# A nanobody against the PH domain of insulin receptor substrate 1

The binder, a nanobody, covers a patch made of a short helix, the loop after it and neighbouring strands on the PH domain of insulin receptor substrate 1 from Drosophila ananassae. This surface mixes exposed hydrophobic side chains with charged and polar ones. All structures and changes in binding described here are computed, and none is confirmed by measurement.

Target sequence: GMVLSGYHKKLKTMKKKFFVLYEETSINQARLEYYDTEKKFLQRAEPKRVIYLKDCFNINRRLDTKHRFVIVLSSREGGFGIVLESENDLRKWLDKLLLLQR

Starting binder: EVQLVESGGGVVQPGGSLRLSCAASGFILSENLMYWYRQAAGIERELIASILNSGSTYYVDSVKGRFTISRDNSENTMYLQMNSLRAEDTGLYYCARQVGSPSKSSSSSSSSNVYWGQGTLVTVSS

The two are predicted to dock like this:
């Protein structure tokens, strides 16, 4: 089920999105999703994007950007970057992403 | 095992009130995104209210101001307080738990993304 949610920005566009992280269950794979807003999530709108963690070969903090708190999820389709608001937010999300990737 | 049991439905006159309950077992209700849906005869279930683990709520316009979603964590129970009931509120009311990604496009049988209760009937008639 859902293990984390919150607003973060997409690195590419710097647009704020509502992110939801799901752990694997017997019927669903571990995945990261985002929505335009929390309200969209609450009203059961479709996610704007779904990123399955099993498809990611690398999930890392990035230090080579102008933003201090960046996580990039890398898959065959390319990298997806998230800009977080603090060191604590970055650690919380990165630790969980790495745990669920296994 | 996961179970959702709705109760509190009945027959009520227009303008009246009812309080529906959704008793949950097999999971912690307050840690989940929970929903109320209703289904009138001959149409598909419609989402009417949501509550997120943070306490954030959403209501469709047709019930906003008349219905209130709440929960009691010590009883692992969600409620729907329905005031100023109208004939068009008649239907079968379901509580539901999100288990997969939200999707309005998966056929009306999107049960893989939502876990449903059995429903409780509300009839608003004079």
């Amino acid at each position: 089920g859902m293990v984390l949610s919150g607003y973060h920005k997409k690195l590419k566009t710097m647009k704020k999105k509502f992110f939801v992280l799901y752990e694997e269950t017997s019927i669903n794979q571990a995945r990261l999703e985002y929505y335009d807003t929390e309200k969209k999530f609450l009203q059961r709108a479709e996610p704007k994007r779904v990123i399955y963690l099993k498809d990611c070969f690398n999930i890392n903090r990035r230090l080579d950007t102008k933003h201090r708190f960046v996580i990039v999820l890398s898959s065959r389709e390319g990298g997806f970057g998230i800009v977080l608001e603090s060191e604590n937010d970055l650690r919380k999300w990165l630790d969980k992403l790495l745990l669920l990737q296994r | 095992e996961v179970q959702l049991v709705e109760s509190g439905g009945g027959v009520v006159q227009p303008g009246g009130s009812l309080r529906l309950s959704c008793a949950a077992s097999g999971f912690i209700l307050s840690e989940n995104l929970m929903y109320w849906y209703r289904q009138a005869a001959g149409i598909e279930r419609e989402l009417i209210a949501s509550i997120l683990n943070s306490g954030s709520t959403y209501y469709v316009d047709s019930v906003k101001g008349r219905f209130t979603i709440s929960r009691d964590n010590s009883e692992n129970t969600m409620y729907l307080q329905m005031n100023s009931l109208r004939a068009e509120d008649t239907g079968l009311y379901y509580c539901a738990r999100q288990v997969g990604s939200p999707s309005k496009s998966s056929s009306s049988s999107s049960s893989s993304n939502v876990y449903w209760g059995q429903g409780t009937l509300v009839t608003v008639s004079s």

Numbering is sequential along each chain, with no antibody scheme, and residues belong to the binder unless assigned to the target. Each step is made from, and compared with, the parent sequence, meaning the best design so far.

## CDR3 and the target's strands and loops

If Ser112→Pro is made in CDR3, would you expect a stronger or weaker binder? Much weaker, by prediction. Ser112 only grazes target Ile27, yet the variant has no reliable bound pose. So light a contact does not explain the loss, though proline's rigid backbone may distort the loop.

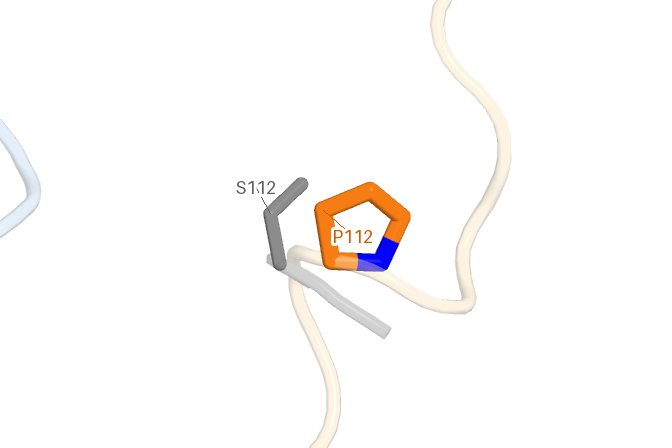
Ser112→Pro, with the old side chain gray and the new one orange; target residues, blue in close-ups, are too distant to appear here. In every panel, a dashed line is a polar contact in that particular model; the text follows the consensus of the predictions, so the two can differ.

Are Gly100→Tyr and Pro102→Tyr together likely to harm binding? Yes, the predicted harm is large. Gly100 lightly touches target Asn28 and Arg31, and Pro102 rests against target Arg44. With two tyrosines, the binder cannot be placed confidently. The rings may crowd the interface or reshape CDR3, but neither can be blamed individually.

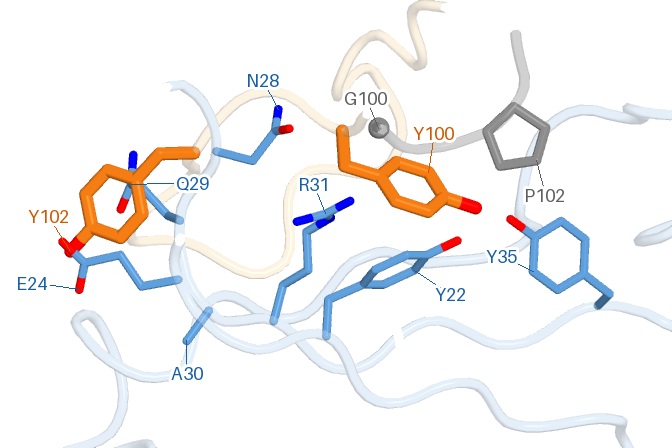
Gly100→Tyr and Pro102→Tyr, laid onto the parent's pose near target Tyr22, Asn28, Arg31 and Tyr35.

In your opinion, does Gln98→Glu push affinity up or down? Far up, in the prediction, and Glu98 enters the parent sequence. Gln98 hydrogen-bonds to target Tyr22. Glutamate, nearly identical in shape but negatively charged, keeps that bond, packs against the ring and adds a salt bridge to target Arg44.

The backbones of Gly100 and Ser110 also gain hydrogen bonds to that arginine, while Tyr37 loses its bond to it and Ser101 loses one to target Arg31. An acid here seems to help organize CDR3 around the positive side chain.

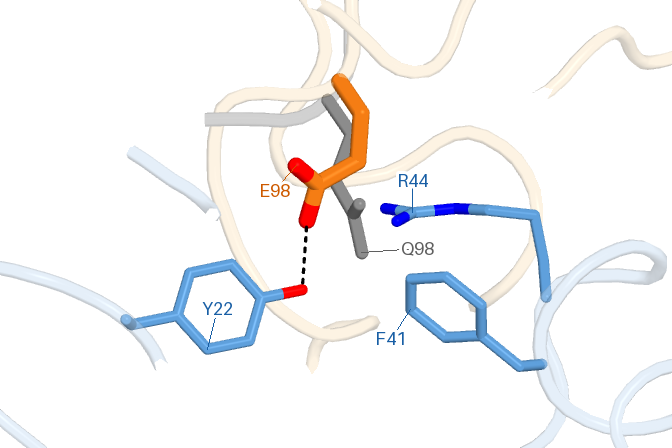
Gln98→Glu beside target Tyr22, Phe41 and Arg44.

## The serines facing target Leu42 and Glu33

Following Ser50→Val in CDR2, how does the binder compare with the parent sequence? It is predicted to bind far worse. Ser50 sits against target Leu42 and hydrogen-bonds to its backbone, whereas the valine variant finds no dependable pose. Valine lacks a hydroxyl and adds a branch, so it probably forfeits the bond and crowds the helix.

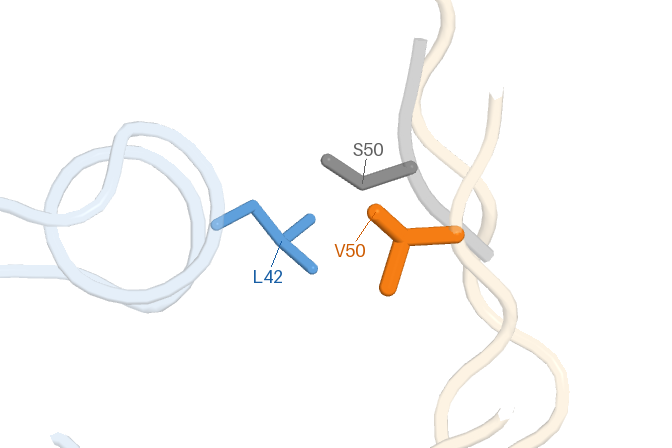
Ser50→Val beside target Leu42.

Would you expect Ser101→Val in CDR3 to give a stronger or weaker binder? A much weaker one is predicted. Ser101 hydrogen-bonds to target Glu33 and lies against target Pro47; with valine, the binding geometry becomes uncertain. A nonpolar side chain is plausibly a poor neighbour for a carboxylate that previously had a hydrogen-bond donor.

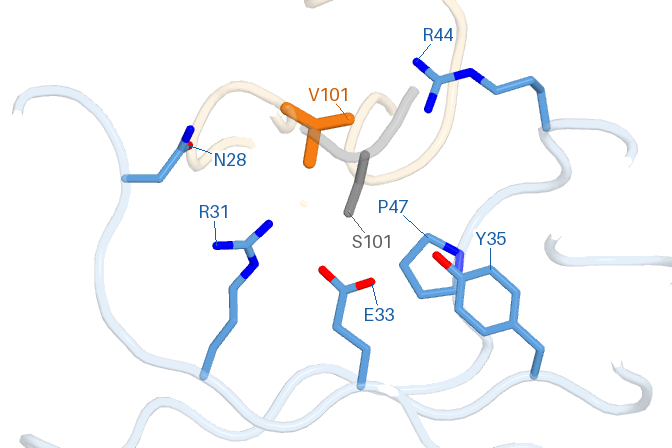
Ser101→Val, laid onto the parent's pose near target Arg31, Glu33, Tyr35 and Pro47.

Is combining Ser50→Gly with Ser101→Glu likely to be harmful? Yes, computed binding is far poorer, and no convincing complex emerges. Glycine removes the hydroxyl facing target Leu42, while glutamate would bring a negative charge close to target Glu33. Either could matter, and this step does not separate them.

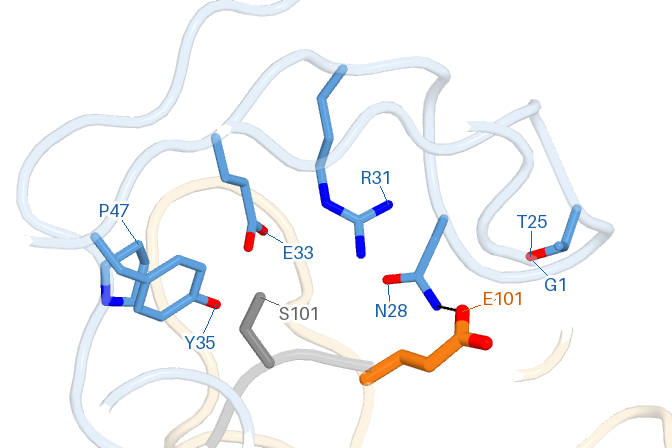
Ser101→Glu, with target residues including Arg31, Glu33, Tyr35 and Pro47.

## Target Tyr22, Arg44 and the adjoining helix

Which way do you think Glu98→Pro moves affinity? Sharply down, as modelled. Proline makes no lasting target contact, giving up the bond and packing with target Tyr22 and the salt bridge to target Arg44. The backbone bonds from Gly100 and Ser110 to that arginine also disappear, as does Leu52's contact with target Leu42. New contacts from Val99 to target Ile27 and from Ser101 to target Arg31 apparently cannot compensate.

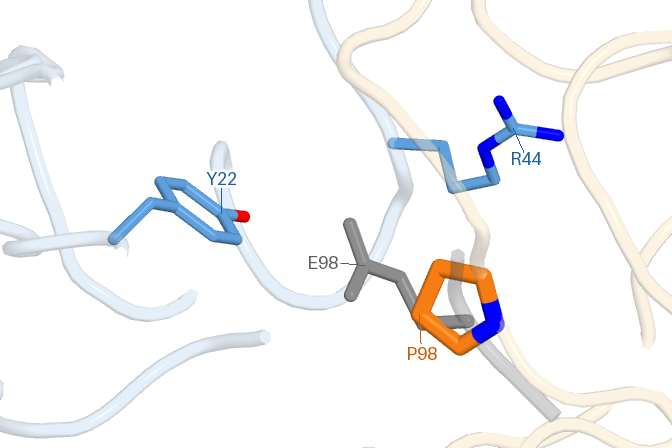
Glu98→Pro beside target Tyr22 and Arg44.

After Leu52→Asp and Tyr58→Lys in CDR2, how does binding compare with that of the parent sequence? It is predicted to be far worse. Leu52 nestles among target Met2, Glu38, Phe41 and Leu42, and Tyr58 lies along target Lys39, Leu42 and Gln43. The variant has no trustworthy pose. Charged groups are costly to remove from water and probably cover this partly hydrophobic surface poorly, although each substitution's share is unknown.

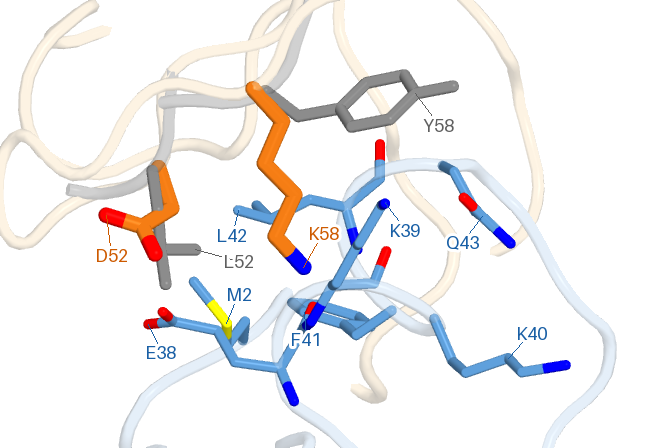
Leu52→Asp and Tyr58→Lys, laid onto the parent's pose near target Met2 and Glu38 through Gln43.

If Glu98→Gln and Gly100→Phe are made together, is the result a stronger or weaker binder? Much weaker, by computation, with no settled pose. Glutamine cannot form Glu98's salt bridge to target Arg44, and phenylalanine may disturb the backbone bond from position 100 to the same residue. The earlier comparison already favors glutamate over glutamine, so the ring's own effect remains unclear.

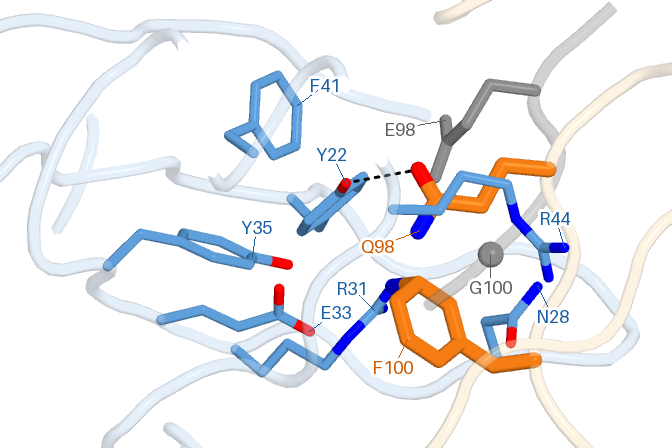
Glu98→Gln and Gly100→Phe, with target residues including Tyr22, Arg31, Phe41 and Arg44.

Is Glu98→Asp likely to harm binding? Yes, a large loss is predicted. Aspartate keeps the charge and the hydrogen bond to target Tyr22, but loses the packing on that ring and the salt bridge to target Arg44. Gly100, Pro102 and Ser112 also lose contacts with the arginine, although Tyr37 bonds to it again and Ser101's backbone bonds to target Arg31. Aspartate is one methylene shorter, which suggests that reach matters as well as charge.

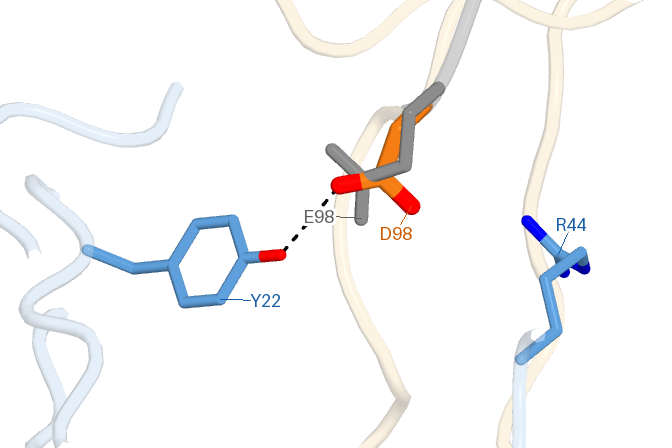
Glu98→Asp beside target Tyr22 and Arg44.

## The far end of CDR3 and the edge of CDR2

Would you say Ser112→Glu pushes affinity up or down? Up, according to the prediction, and Glu112 is carried forward. In the parent sequence, Ser112's backbone hydrogen-bonds to target Arg44, which Glu112 merely brushes. Elsewhere, Pro102 gains packing with target Glu46, Val114 settles against target Arg44, and Asn113 hydrogen-bonds to target Asn28.

Meanwhile, Glu98 loses its salt bridge and Val99 its backbone bond to target Asn28. The new side chain's own contacts do not explain the gain, which may come from a rearranged loop.

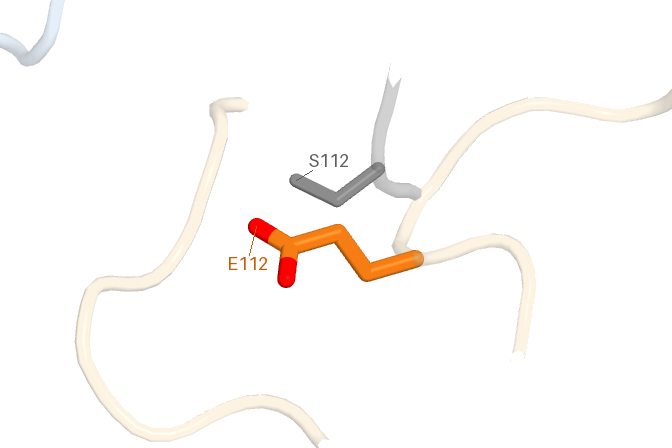
Ser112→Glu, with no target residue near enough to be drawn.

Following Thr57→Ile and Ser111→Asp, how does the binder compare with the parent sequence? It is predicted to bind better, and both substitutions are kept. Position 57 only skims target Leu42 with either side chain. Ser111 has no persistent target contact, whereas Asp111 forms a salt bridge with target Arg44. Leu52 loses its contact with target Phe41. The new charge pair is a plausible contributor, but neither substitution is tested alone.

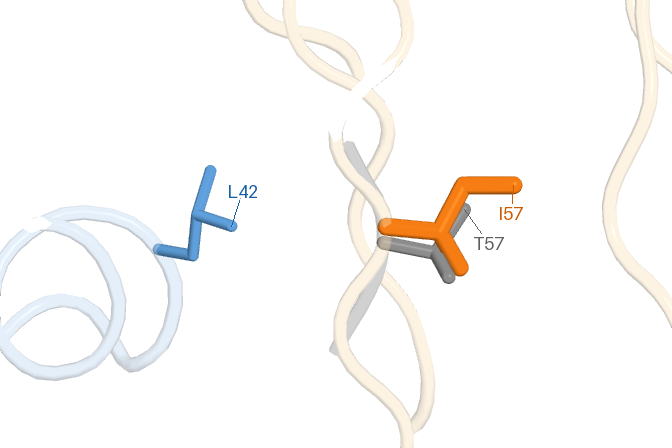
Thr57→Ile beside target Leu42.

## CDR contacts across the helix and strands

With Ser56→Phe and Gly100→Glu, would you expect a stronger or weaker binder? Much weaker, the prediction says. Ser56 hydrogen-bonds to target Glu38, and Gly100's backbone to target Arg44, but the variant cannot be positioned reliably. Phenylalanine has no hydroxyl to offer, and glutamate may be hard to accommodate where glycine sits. Their separate effects are unresolved.

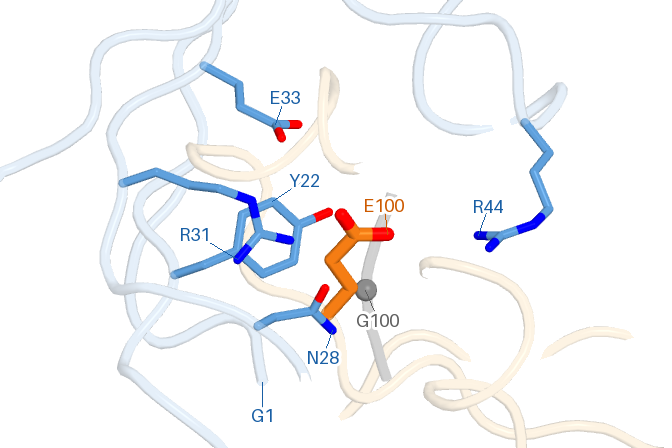
Gly100→Glu, laid onto the parent's pose near target Tyr22, Arg31, Glu33 and Arg44.

Are Leu33→Asp and Ser101→Gly likely to hurt binding? Yes, severely in the model, which yields no credible pose. Leu33, in CDR1, leans on target Phe41, while Ser101 touches target Tyr22 and Pro47 and hydrogen-bonds to target Glu33. Aspartate is a poor match for a hydrophobic ring, and glycine removes a hydroxyl and loosens the backbone, so either or both may be responsible.

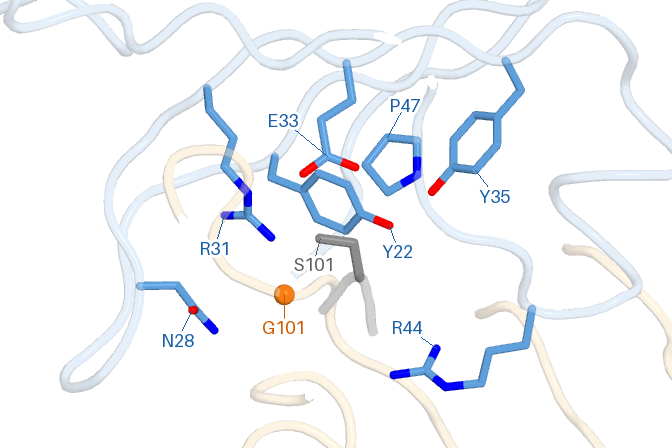
Ser101→Gly, laid onto the parent's pose near target Tyr22, Arg31, Glu33 and Pro47.

In your view, does Ser50→Ile raise or lower affinity? It lowers predicted affinity greatly. Ser50's packing and hydrogen bond with target Leu42 give way to an ill-defined complex. Like valine, isoleucine is branched and nonpolar, which supports the inference that this position needs a small side chain able to bond to the target's backbone.

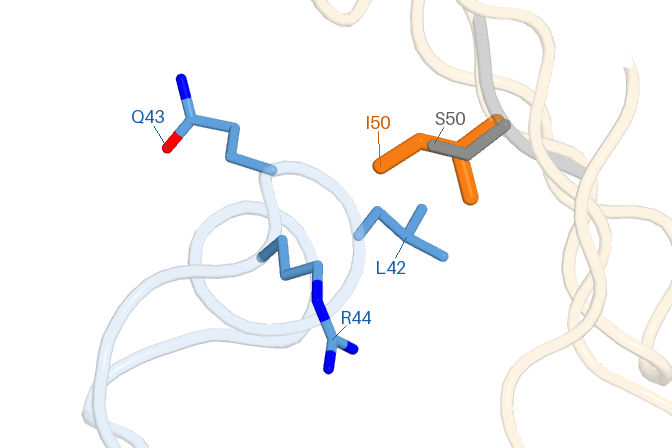
Ser50→Ile, laid onto the parent's pose near target Leu42, Gln43 and Arg44.

After Glu98→Gln alone, how does the binder compare with the parent sequence? Its computed binding is far worse. Both side chains hydrogen-bond to target Tyr22 and pack against it, so the differences lie elsewhere. Gly100 and Asn113 lose backbone bonds to target Arg44, and Asn113 loses its bond to target Asn28. Tyr37 regains its bond to the arginine, and Leu52 its contact with target Phe41.

Although Glu98 has no salt bridge in this parent sequence, its charge may still help hold CDR3 around target Arg44.

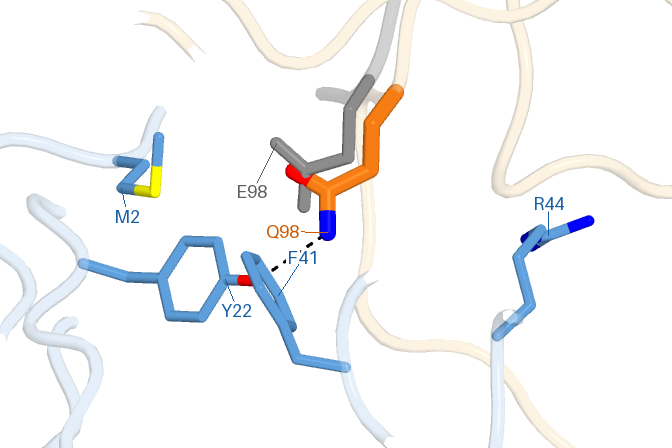
Glu98→Gln beside target Met2, Tyr22, Phe41 and Arg44.

## The whole interface

The best design carries Thr57→Ile, Gln98→Glu, Ser111→Asp and Ser112→Glu. It is predicted to bind far better than the starting binder, and its interface is modelled with confidence.

Best design: EVQLVESGGGVVQPGGSLRLSCAASGFILSENLMYWYRQAAGIERELIASILNSGSIYYVDSVKGRFTISRDNSENTMYLQMNSLRAEDTGLYYCAREVGSPSKSSSSSSDENVYWGQGTLVTVSS

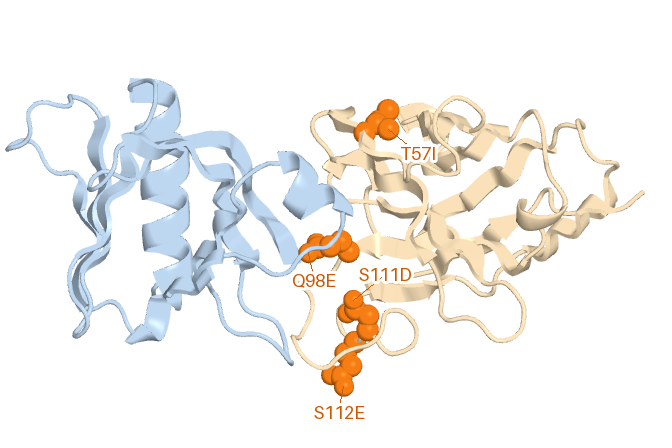
The whole complex, with the target pale blue, the binder pale orange and the side chains that differ from the start as orange spheres.

The predictions favor a binder that surrounds target Arg44. Asp111 supplies a salt bridge, Tyr35 and the backbones of Gly100 and Asn113 supply hydrogen bonds, and Pro102 and Val114 add packing. At position 98, beside target Tyr22, glutamate is preferred to glutamine, aspartate and proline, apparently for both its length and its charge. Glutamate is also favored at 112.

On the target's helix, the favored arrangement is hydrophobic or aromatic cover from Leu33, Leu52 and Tyr58, with small hydrogen-bond donors at Ser50 and Ser56. Ser101 plays a similar role at target Glu33. Single substitutions support the serines at 50 and 101, whereas the evidence for positions 33, 52, 56, 58, 100 and 102 comes only from pairs.

The predictions argue against branched nonpolar residues at 50 or 101 and proline at 98 or 112. More tentatively, they discourage charges in the hydrophobic cover and large side chains in place of Gly100.